Substitutions in an antibody Fv designed against a DUF1488 family protein

The target was a DUF1488 family protein from Noviherbaspirillum.

Target sequence: MANAQTVNARNPGLWISIKINADEFVVLLSDEALRKRFMDQSVGATPRAAYRKHRKLIDEVARRKFLQGCPRPITVGVDDFN

Starting Fv, with heavy (HC) and light (LC) chains each numbered sequentially: VH: QVQLVQSGAEVKKPGSSVKVSCKASGGSISKHAISWVRQAPGQGLEWMGWIIPSEDIANYAQKFQGRVIITADESSNTAYMELNSLKSEDTAVYYCAKNQKLYSDSSSNFLTLTFGIWGQGTMVTVSS VL: DIVLTQTPLSLPVSLGDQASISCRSSQSLLDSDGDIYLHWYLQKPGQSPKLLIYKISNRASGVPDRFSGSGSGTDFTLKISRVEAEDLGVYFCSQSYGFESVTFGAGTKLELK

Structure prediction before any mutation:
């Protein structure tokens, strides 16, 4: 099996880690998703505050993408929230 | 008890490249951030970037973007740092470091870069 | 970029002394969410750095309780209550804002008088 190439992950957004049972993975929450979907609802107006306030929903989306086998790293964007 | 052992010292000419290896024992590097940090003689520390092998993702300090390539081989439990287009100011000791626990038990899931285990360092001398 | 300024650059001590090392950042390290990613490392002569304190005040595994960290905003302090011979070396503060930016102070050399 050819080794996976390292991907430069310098992307705008917030990096978090999430656990599912014995598995742990990193997630990039795009700046666009946080600003468009969650910061208008968040009076505190920072990406970290928006994530903390909506953590349950955002984590569930990230877990779903991981379980669906989406390419790593798992990225959560605007389109992941209808 | 994780240990990081790096490849030996190198002497290089300006314009060439160097590739330093960092082999881990006592634990897997797969789900951890492995960083590279350098220290010029008599100088402080300078972070170059990190890799998380299981995520197939690397991130580089802006100063080194385009010149540094950080890779890992999970089957040999080894991380690598390649620095291209060497200049005399690249003369330094190059360290690999494993992040302290990547995942937090706190109420936040935010990643933080704290270098808990360090390799012994690899001297790279670039002489014209 | 965030600049970390350490004072003093050299700190001569006798064994058993208290020691205090300052690290000042060019801008507040306080995230709007209250998280501060300020860490301390010790590098002994001829050795690799070793993590002492992470996130201001948390001692790394195996670090004696004579080491303590404190601070907020832009001003941070590492204290050693009773200096021992094994504590001699260069101390670096470090910040890791947004996990994508890591900078280090220039170091403080703790040395015998």
């Amino acid at each position: 099996m050819a080794n996976a190439q390292t991907v430069n992950a310098r992307n705008p957004g917030l990096w978090i880690s999430i656990k599912i049972n014995a598995d742990e993975f990193v997630v990039l929450l795009s700046d666009e998703a946080l600003r468009k979907r969650f910061m208008d609802q968040s009076v505190g107006a920072t990406p970290r505050a928006a994530y903390r306030k909506h953590r349950k929903l955002i984590d569930e989306v990230a877990r779903r993408k991981f379980l669906q086998g989406c390419p790593r790293p798992i990225t959560v964007g605007v389109d992941d929230f209808n | 008890q994780v240990q990081l052992v790096q490849s030996g010292a190198e002497v290089k000419k300006p314009g060439s490249s160097v590739k330093v290896s960092c082999k881990a024992s006592g634990g897997s590097i797969s789900k951890h951030a492995i960083s590279w940090v350098r220290q010029a003689p008599g100088q402080g520390l300078e972070w170059m970037g990190w890799i998380i092998p299981s995520e197939d993702i690397a991130n580089y300090a802006q100063k080194f973007q385009g010149r540094v390539i950080i890779t890992a081989d999970e089957s040999s439990n080894t991380a690598y740092m390649e620095l291209n287009s060497l200049k005399s100011e690249d003369t330094a000791v190059y360290y690999c470091a494993k992040n302290q626990k990547l995942y937090s038990d706190s109420s936040s899931n935010f990643l933080t870069l704290t270098f808990g285990i360090w390799g012994q360092g690899t001297m790279v001398t670039v002489s014209s | 970029d965030i600049v970390l300024t350490q004072t003093p650059l050299s700190l001569p001590v006798s064994l058993g002394d208290q020691a205090s090392i300052s690290c000042r950042s060019s801008q507040s390290l306080l995230d709007s969410d209250g998280d501060i990613y300020l860490h301390w490392y010790l590098q002994k002569p001829g050795q690799s750095p070793k993590l002492l304190i992470y996130k201001i005040s948390n001692r790394a595994s195996g670090v004696p309780d004579r080491f303590s960290g404190s601070g907020s905003g832009t001003d941070f302090t590492l204290k050693i209550s009773r200096v021992e011979a094994e504590d001699l070396g260069v101390y670096f503060c470090s910040q890791s804002y947004g996990f994508e930016s890591v900078t280090f102070g220039a170091g403080t050399k703790l040395e015998l008088k």

All structures and binding outcomes reported here were computed rather than measured.

For HC A58K/Q100E, predicted binding was about the same as for the starting design, which remained the parent. In CDR-H2, HC Ala58 had formed backbone hydrogen bonds with target Val7 and Ala9. The lysine bonded instead with target Gln5 and Val7, an exchange that apparently cost little. HC position 100 made no steady contact as either residue.

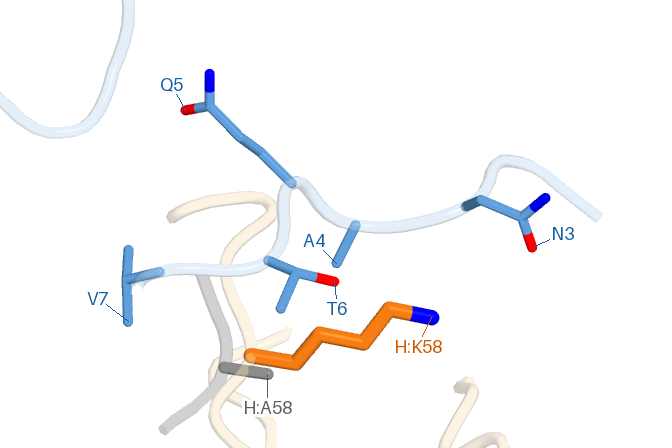
HC A58K beside target residues Asn3 to Val7, with the old side chain in gray, the new one in orange and the target in blue. Dashes in these pictures mark polar contacts in a single prediction; some don't hold up in repeat predictions, and the text doesn't count them.

HC F110G was examined next, and predicted binding was diminished by it. In CDR-H3, HC Phe110 had packed against target Leu14, Ile16, Arg48, Tyr51 and Arg52, between a strand and a helix. The glycine design could not be placed with confidence, so its contacts were uncertain, but the ring probably served as a hydrophobic anchor.

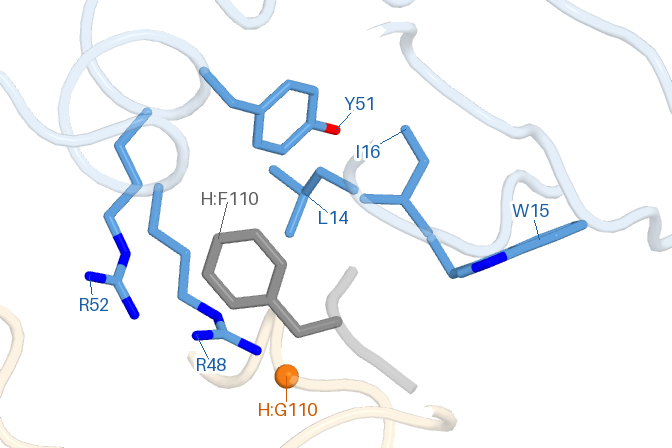
HC F110G, laid onto the parent's pose, with target Leu14, Ile16, Arg48, Tyr51 and Arg52.

With HC L111N and LC D33E applied, predicted binding was reduced. HC Leu111 had lain against target Trp15, Ile16, Ser17 and Val26, whereas asparagine offered only a hydrogen bond to the serine. In CDR-L1, LC Glu33 failed to keep the aspartate's salt bridge with target Arg52. Either loss could have been responsible.

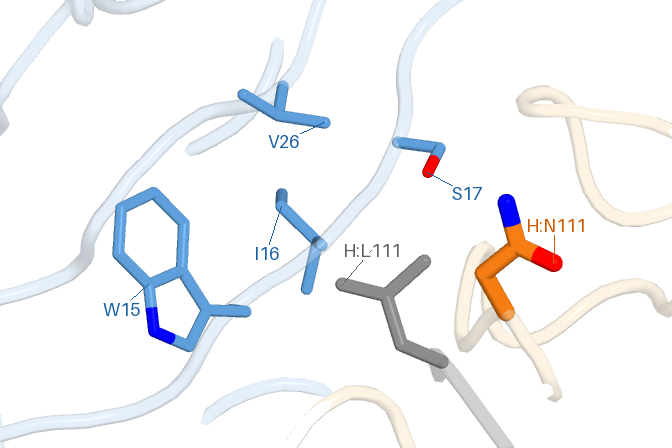
HC L111N with target Trp15, Ile16, Ser17 and Val26.

HC L102E/S107D was expected to strengthen the complex greatly, and this design became the parent. The CDR-H3 contacts did not explain the gain: HC Glu102 had no steady partner, and HC Asp107 kept the serine's backbone hydrogen bond to target Arg55. Elsewhere, HC Lys31 gained a hydrogen bond to the backbone of target Glu24. Added negative charge may have suited the target's arginine-rich helix, although neither substitution was tested alone.

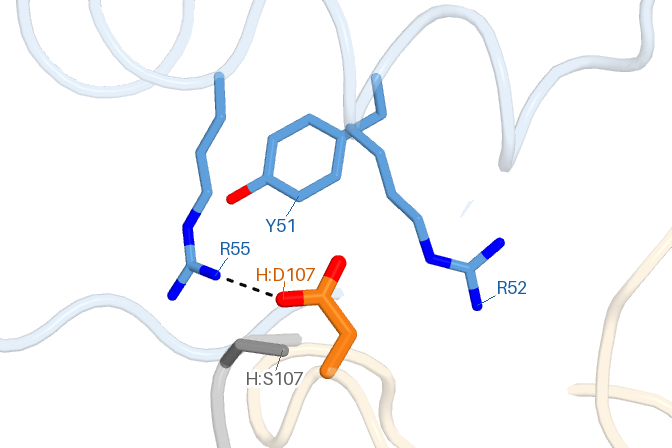
HC S107D with target Tyr51, Arg52 and Arg55.

For HC N109Y, predicted binding improved relative to the parent, and the substitution was carried forward. Tyrosine kept the backbone pairing with target Ser17 and gave up the asparagine's contacts with target Tyr51 for packing and further hydrogen bonding with that serine. Salt bridges appeared from HC Glu102 to target Arg48 and from HC Asp105 to target Arg55, while LC Asp33 lost its bridge to target Arg52. The ring may have settled CDR-H3 so that its acidic residues reached the helix.

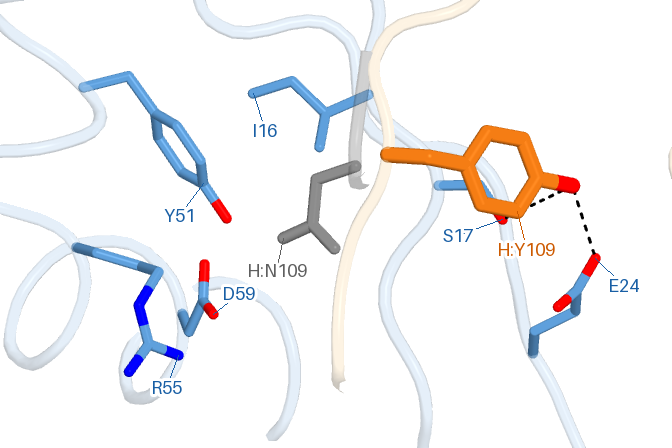
HC N109Y with target Ser17, Glu24, Tyr51 and Arg55.

HC D107G was then examined, and predicted binding was essentially unaffected. HC Asp107 by now paired with target Lys19 through its backbone, and glycine did the same. The carboxylate therefore seemed dispensable in this parent, which was retained.

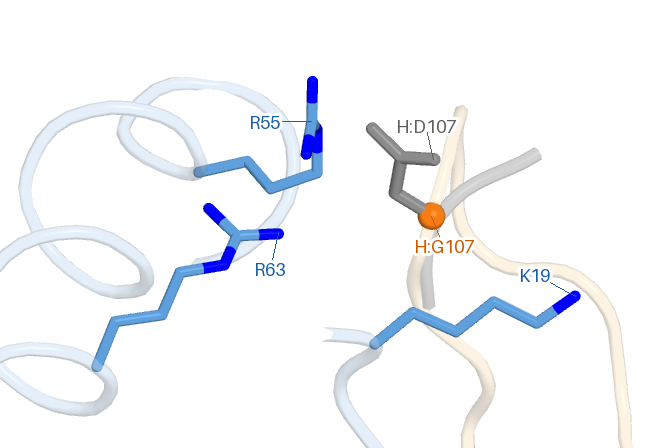
HC D107G with target Lys19, Arg55 and Arg63.

With HC A58K applied alone, modelled binding was reduced. The alanine's backbone hydrogen bonds with target Gln5 and Val7 gave way to packing against target Ala4. Lysine had preserved backbone pairing in the earlier design that contained it, so the penalty probably reflected the loss of that pairing in this parent.

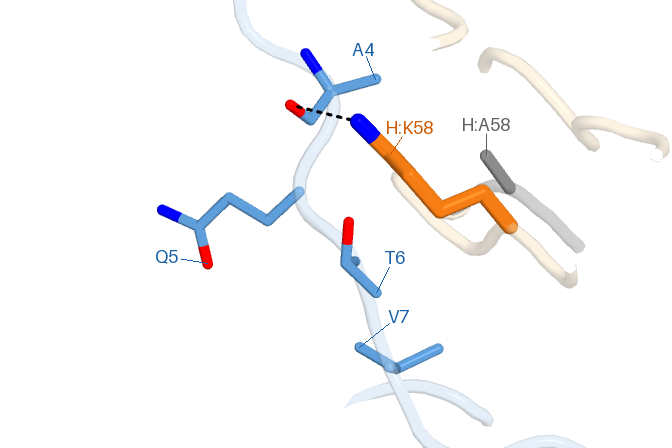
HC A58K with target Ala4, Gln5, Thr6 and Val7.

HC W50Y/I57F was expected to leave the complex about as stable, and was not adopted. HC Tyr50 only grazed target Trp15, against which the tryptophan had packed. HC Phe57 kept the isoleucine's contact with that residue but lost target Val7 and Pro73. The pose shifted and HC Ile52 came to pack on target Trp15, which may have compensated.

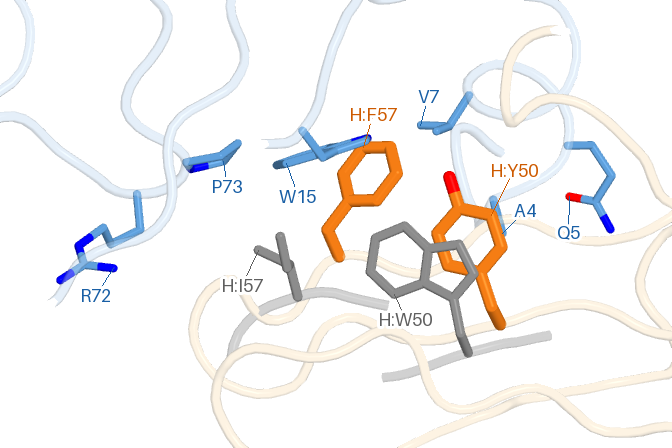
HC W50Y/I57F with target Val7, Trp15, Arg72 and Pro73.

For HC D105Q/F110Q, predicted binding deteriorated. HC Gln105 lost the aspartate's salt bridge with target Arg55. HC Gln110 still packed on target Ile16, Arg48 and Tyr51 and hydrogen-bonded to the arginine's backbone, but no longer reached target Leu14 or Arg52. Salt bridges from HC Glu102 and LC Asp35 to target Arg48 also disappeared. The result was consistent with a need for the ring, the charge or both.

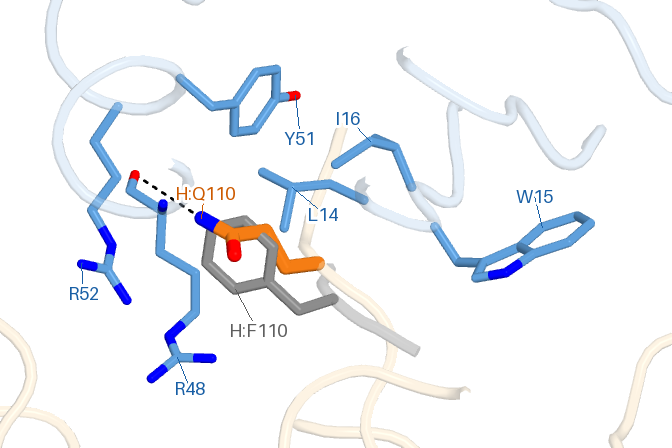
HC F110Q with target Leu14, Ile16, Arg48, Tyr51 and Arg52.

HC W50V/I52W was examined, and predicted binding was sharply diminished. HC Trp50 had packed on target Trp15 and HC Ile52 on target Val26, but neither replacement made a steady contact, and the pose shifted. Valine was plausibly too short and tryptophan too bulky for this strand surface, although their effects were not separated.

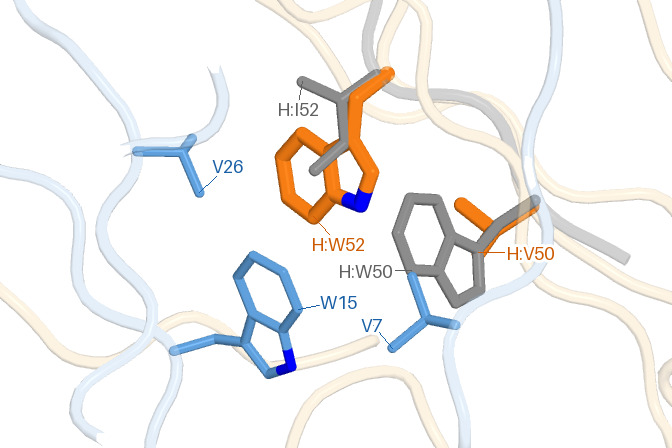
HC W50V/I52W with target Val7, Trp15 and Val26.

With HC W50F/D107Q applied, predicted binding was reduced. HC Phe50 lost contact with target Trp15, and HC Gln107 packed on target Lys19 without the former backbone pairing. HC Ile52 also left target Val26. Since glycine had been tolerated at HC position 107, the lost pairing or the lost hydrophobic packing was a likelier cause than the lost charge.

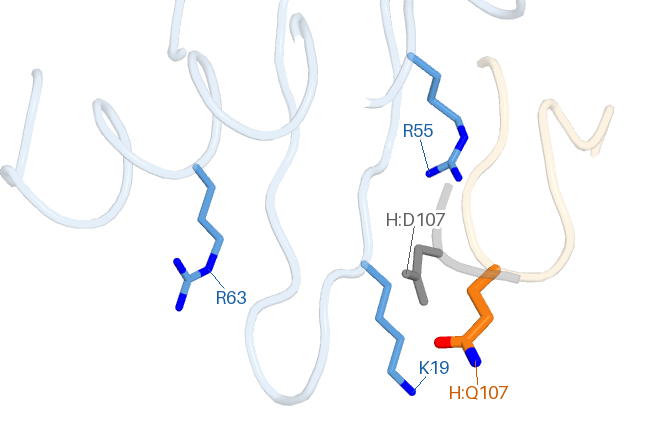
HC D107Q with target Lys19, Arg55 and Arg63.

LC D33A was expected to leave the complex essentially unchanged, and the parent was kept. LC Asp33, no longer bridged to target Arg52, merely rested against target Pro47. Alanine made even less contact, suggesting that the position had become peripheral.

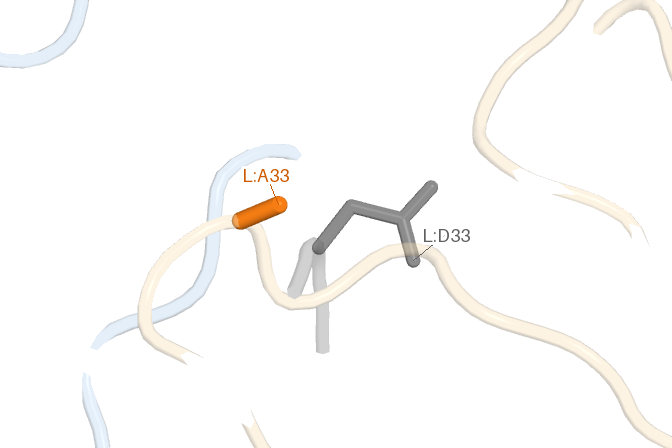
LC D33A, with the parent laid onto the new pose and no target residue near enough to draw.

For HC E55F/Y109L, predicted binding deteriorated markedly. HC Glu55 had formed a salt bridge with target Arg72 and a hydrogen bond to the backbone of target Val26. Phenylalanine packed there but could supply neither. HC Leu109 kept only the backbone pairing with target Ser17, and the salt bridges of HC Glu102 and Asp105, which had arrived with the tyrosine, vanished. Both substitutions may have contributed.

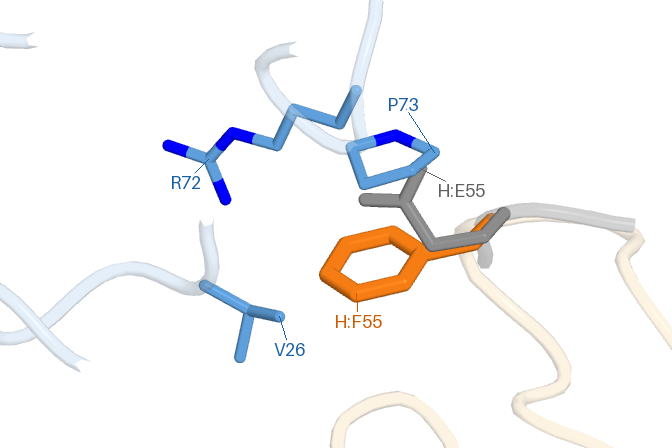
HC E55F, with the parent laid onto the new pose, beside target Val26, Arg72 and Pro73.

LC D35A was examined next. Predicted binding was about the same, and the parent stood. Alanine removed a CDR-L1 salt bridge with target Arg48, but HC Glu102 and LC Tyr37 also engaged that arginine and may have made the bridge redundant.

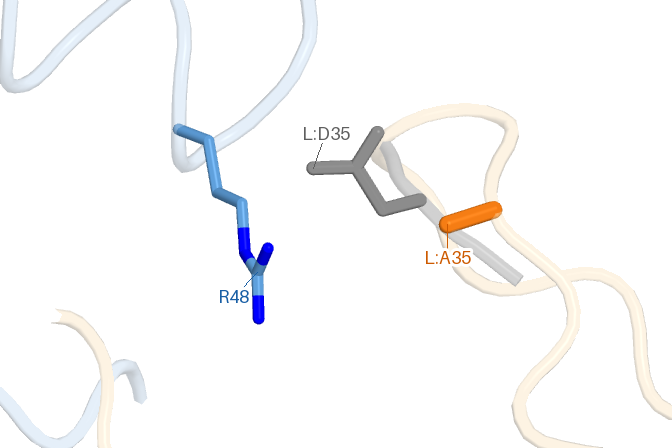
LC D35A with target Arg48.

With HC I57L/N59S applied, predicted binding was maintained, and the parent was again kept. HC Leu57 still packed on target Val7 and Pro73 while trading target Trp15 for Arg72, and HC position 59 remained marginal as either residue. A new salt bridge from LC Glu100 to target Arg10 brought no evident net gain.

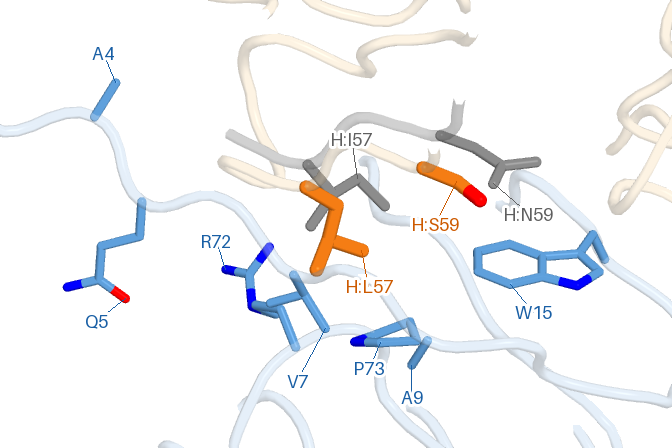
HC I57L/N59S with target Val7, Ala9, Trp15, Arg72 and Pro73.

LC D35F/F99W was expected to weaken the complex. LC Phe35 replaced the salt bridge to target Arg48 with packing. In CDR-L3, LC Trp99 packed on target Trp15 as the phenylalanine had, but HC Trp50 lost its contact there. Because alanine had been tolerated at LC position 35, added bulk at one or both sites was a more plausible cause than the missing charge.

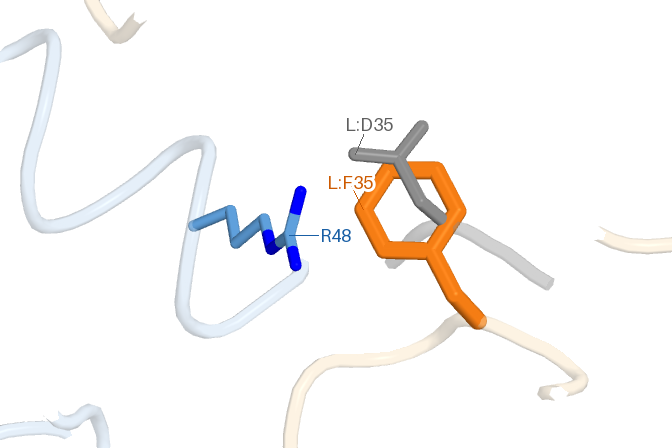
LC D35F with target Arg48.

For LC Y37W, predicted binding deteriorated. LC Tyr37 had both packed on and hydrogen-bonded to target Arg48, whereas tryptophan scarcely reached it. HC Trp50 also lost contact with target Trp15. The larger ring, lacking the hydroxyl, probably fitted poorly beside the arginine and disturbed the wider interface.

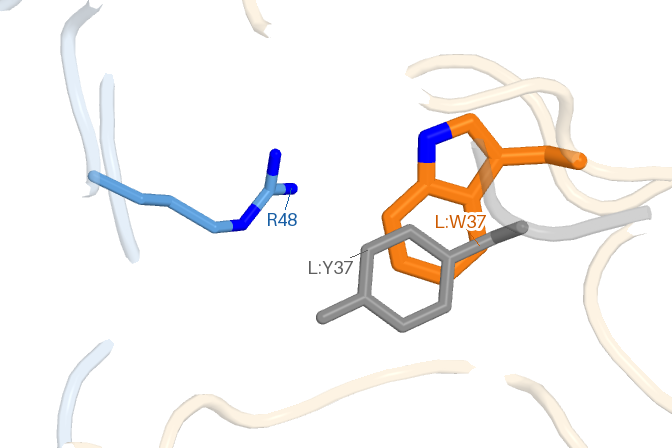
LC Y37W with target Arg48.

HC L111F was examined, and predicted binding was largely unaffected, so it was not adopted. Phenylalanine kept the leucine's backbone pairing with target Trp15 and its packing on target Trp15 and Val26, and added contacts with target Ile16, Ser17 and Arg48. However, the pose shifted and CDR-H2 lost contacts with target Ala4, Val7 and the Val26 backbone, which may have offset the gains.

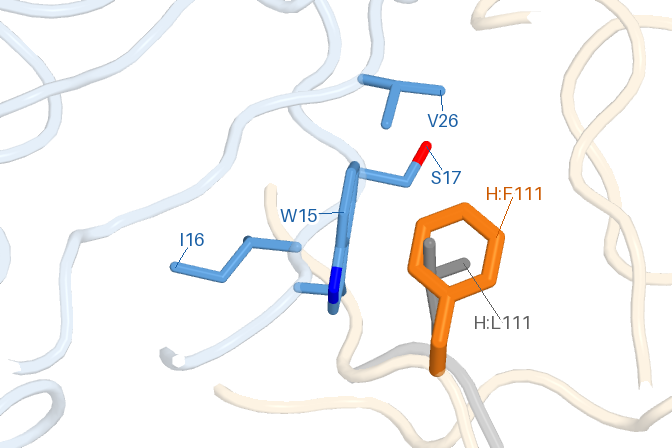
HC L111F with target Trp15, Ile16, Ser17 and Val26.

The best design overall carried HC L102E/S107D/N109Y. It was predicted to bind far better than the starting design, and its interface was modelled with confidence.

Final sequence: VH: QVQLVQSGAEVKKPGSSVKVSCKASGGSISKHAISWVRQAPGQGLEWMGWIIPSEDIANYAQKFQGRVIITADESSNTAYMELNSLKSEDTAVYYCAKNQKEYSDSDSYFLTLTFGIWGQGTMVTVSS VL: DIVLTQTPLSLPVSLGDQASISCRSSQSLLDSDGDIYLHWYLQKPGQSPKLLIYKISNRASGVPDRFSGSGSGTDFTLKISRVEAEDLGVYFCSQSYGFESVTFGAGTKLELK

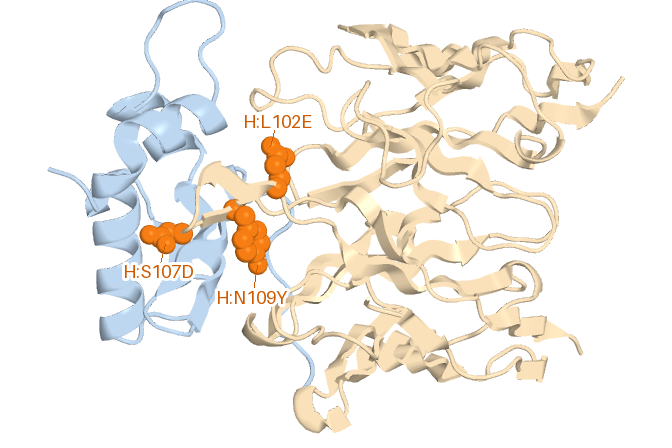
The final complex, with the target in pale blue, the Fv in pale orange and the side chains that differ from the start as orange spheres.

Overall, the predictions favored a hydrophobic core centered on CDR-H3, with phenylalanine at HC position 110 between the target's strand and helix, and leucine or phenylalanine at HC position 111 against target Trp15 and Val26. HC Trp50, Ile52 and Ile57 and LC Phe99 completed this surface, with some tolerance for conservative substitutions. Tyrosine was preferred to asparagine at HC position 109, beside target Ser17. Backbone pairing of HC position 58 with target Gln5 and Val7, and of HC position 107 with target Lys19, was retained most clearly with small side chains.

Around this core, the predictions favored acidic residues facing the target's arginines: HC Glu102 at Arg48, HC Asp105 at Arg55 and HC Glu55 at Arg72, although each was changed only in combination. LC Tyr37 was the preferred ring beside target Arg48, whereas the carboxylates at LC positions 33 and 35 and HC position 107 were individually dispensable. Predicted binding fell in designs that removed the HC Phe110 ring, made HC position 111 polar, disrupted the backbone pairing at HC position 58 or 107, or introduced bulkier rings at HC positions 52 and 55 or LC positions 35, 37 and 99. Of these liabilities, only HC F110G, HC A58K and LC Y37W were isolated as single substitutions.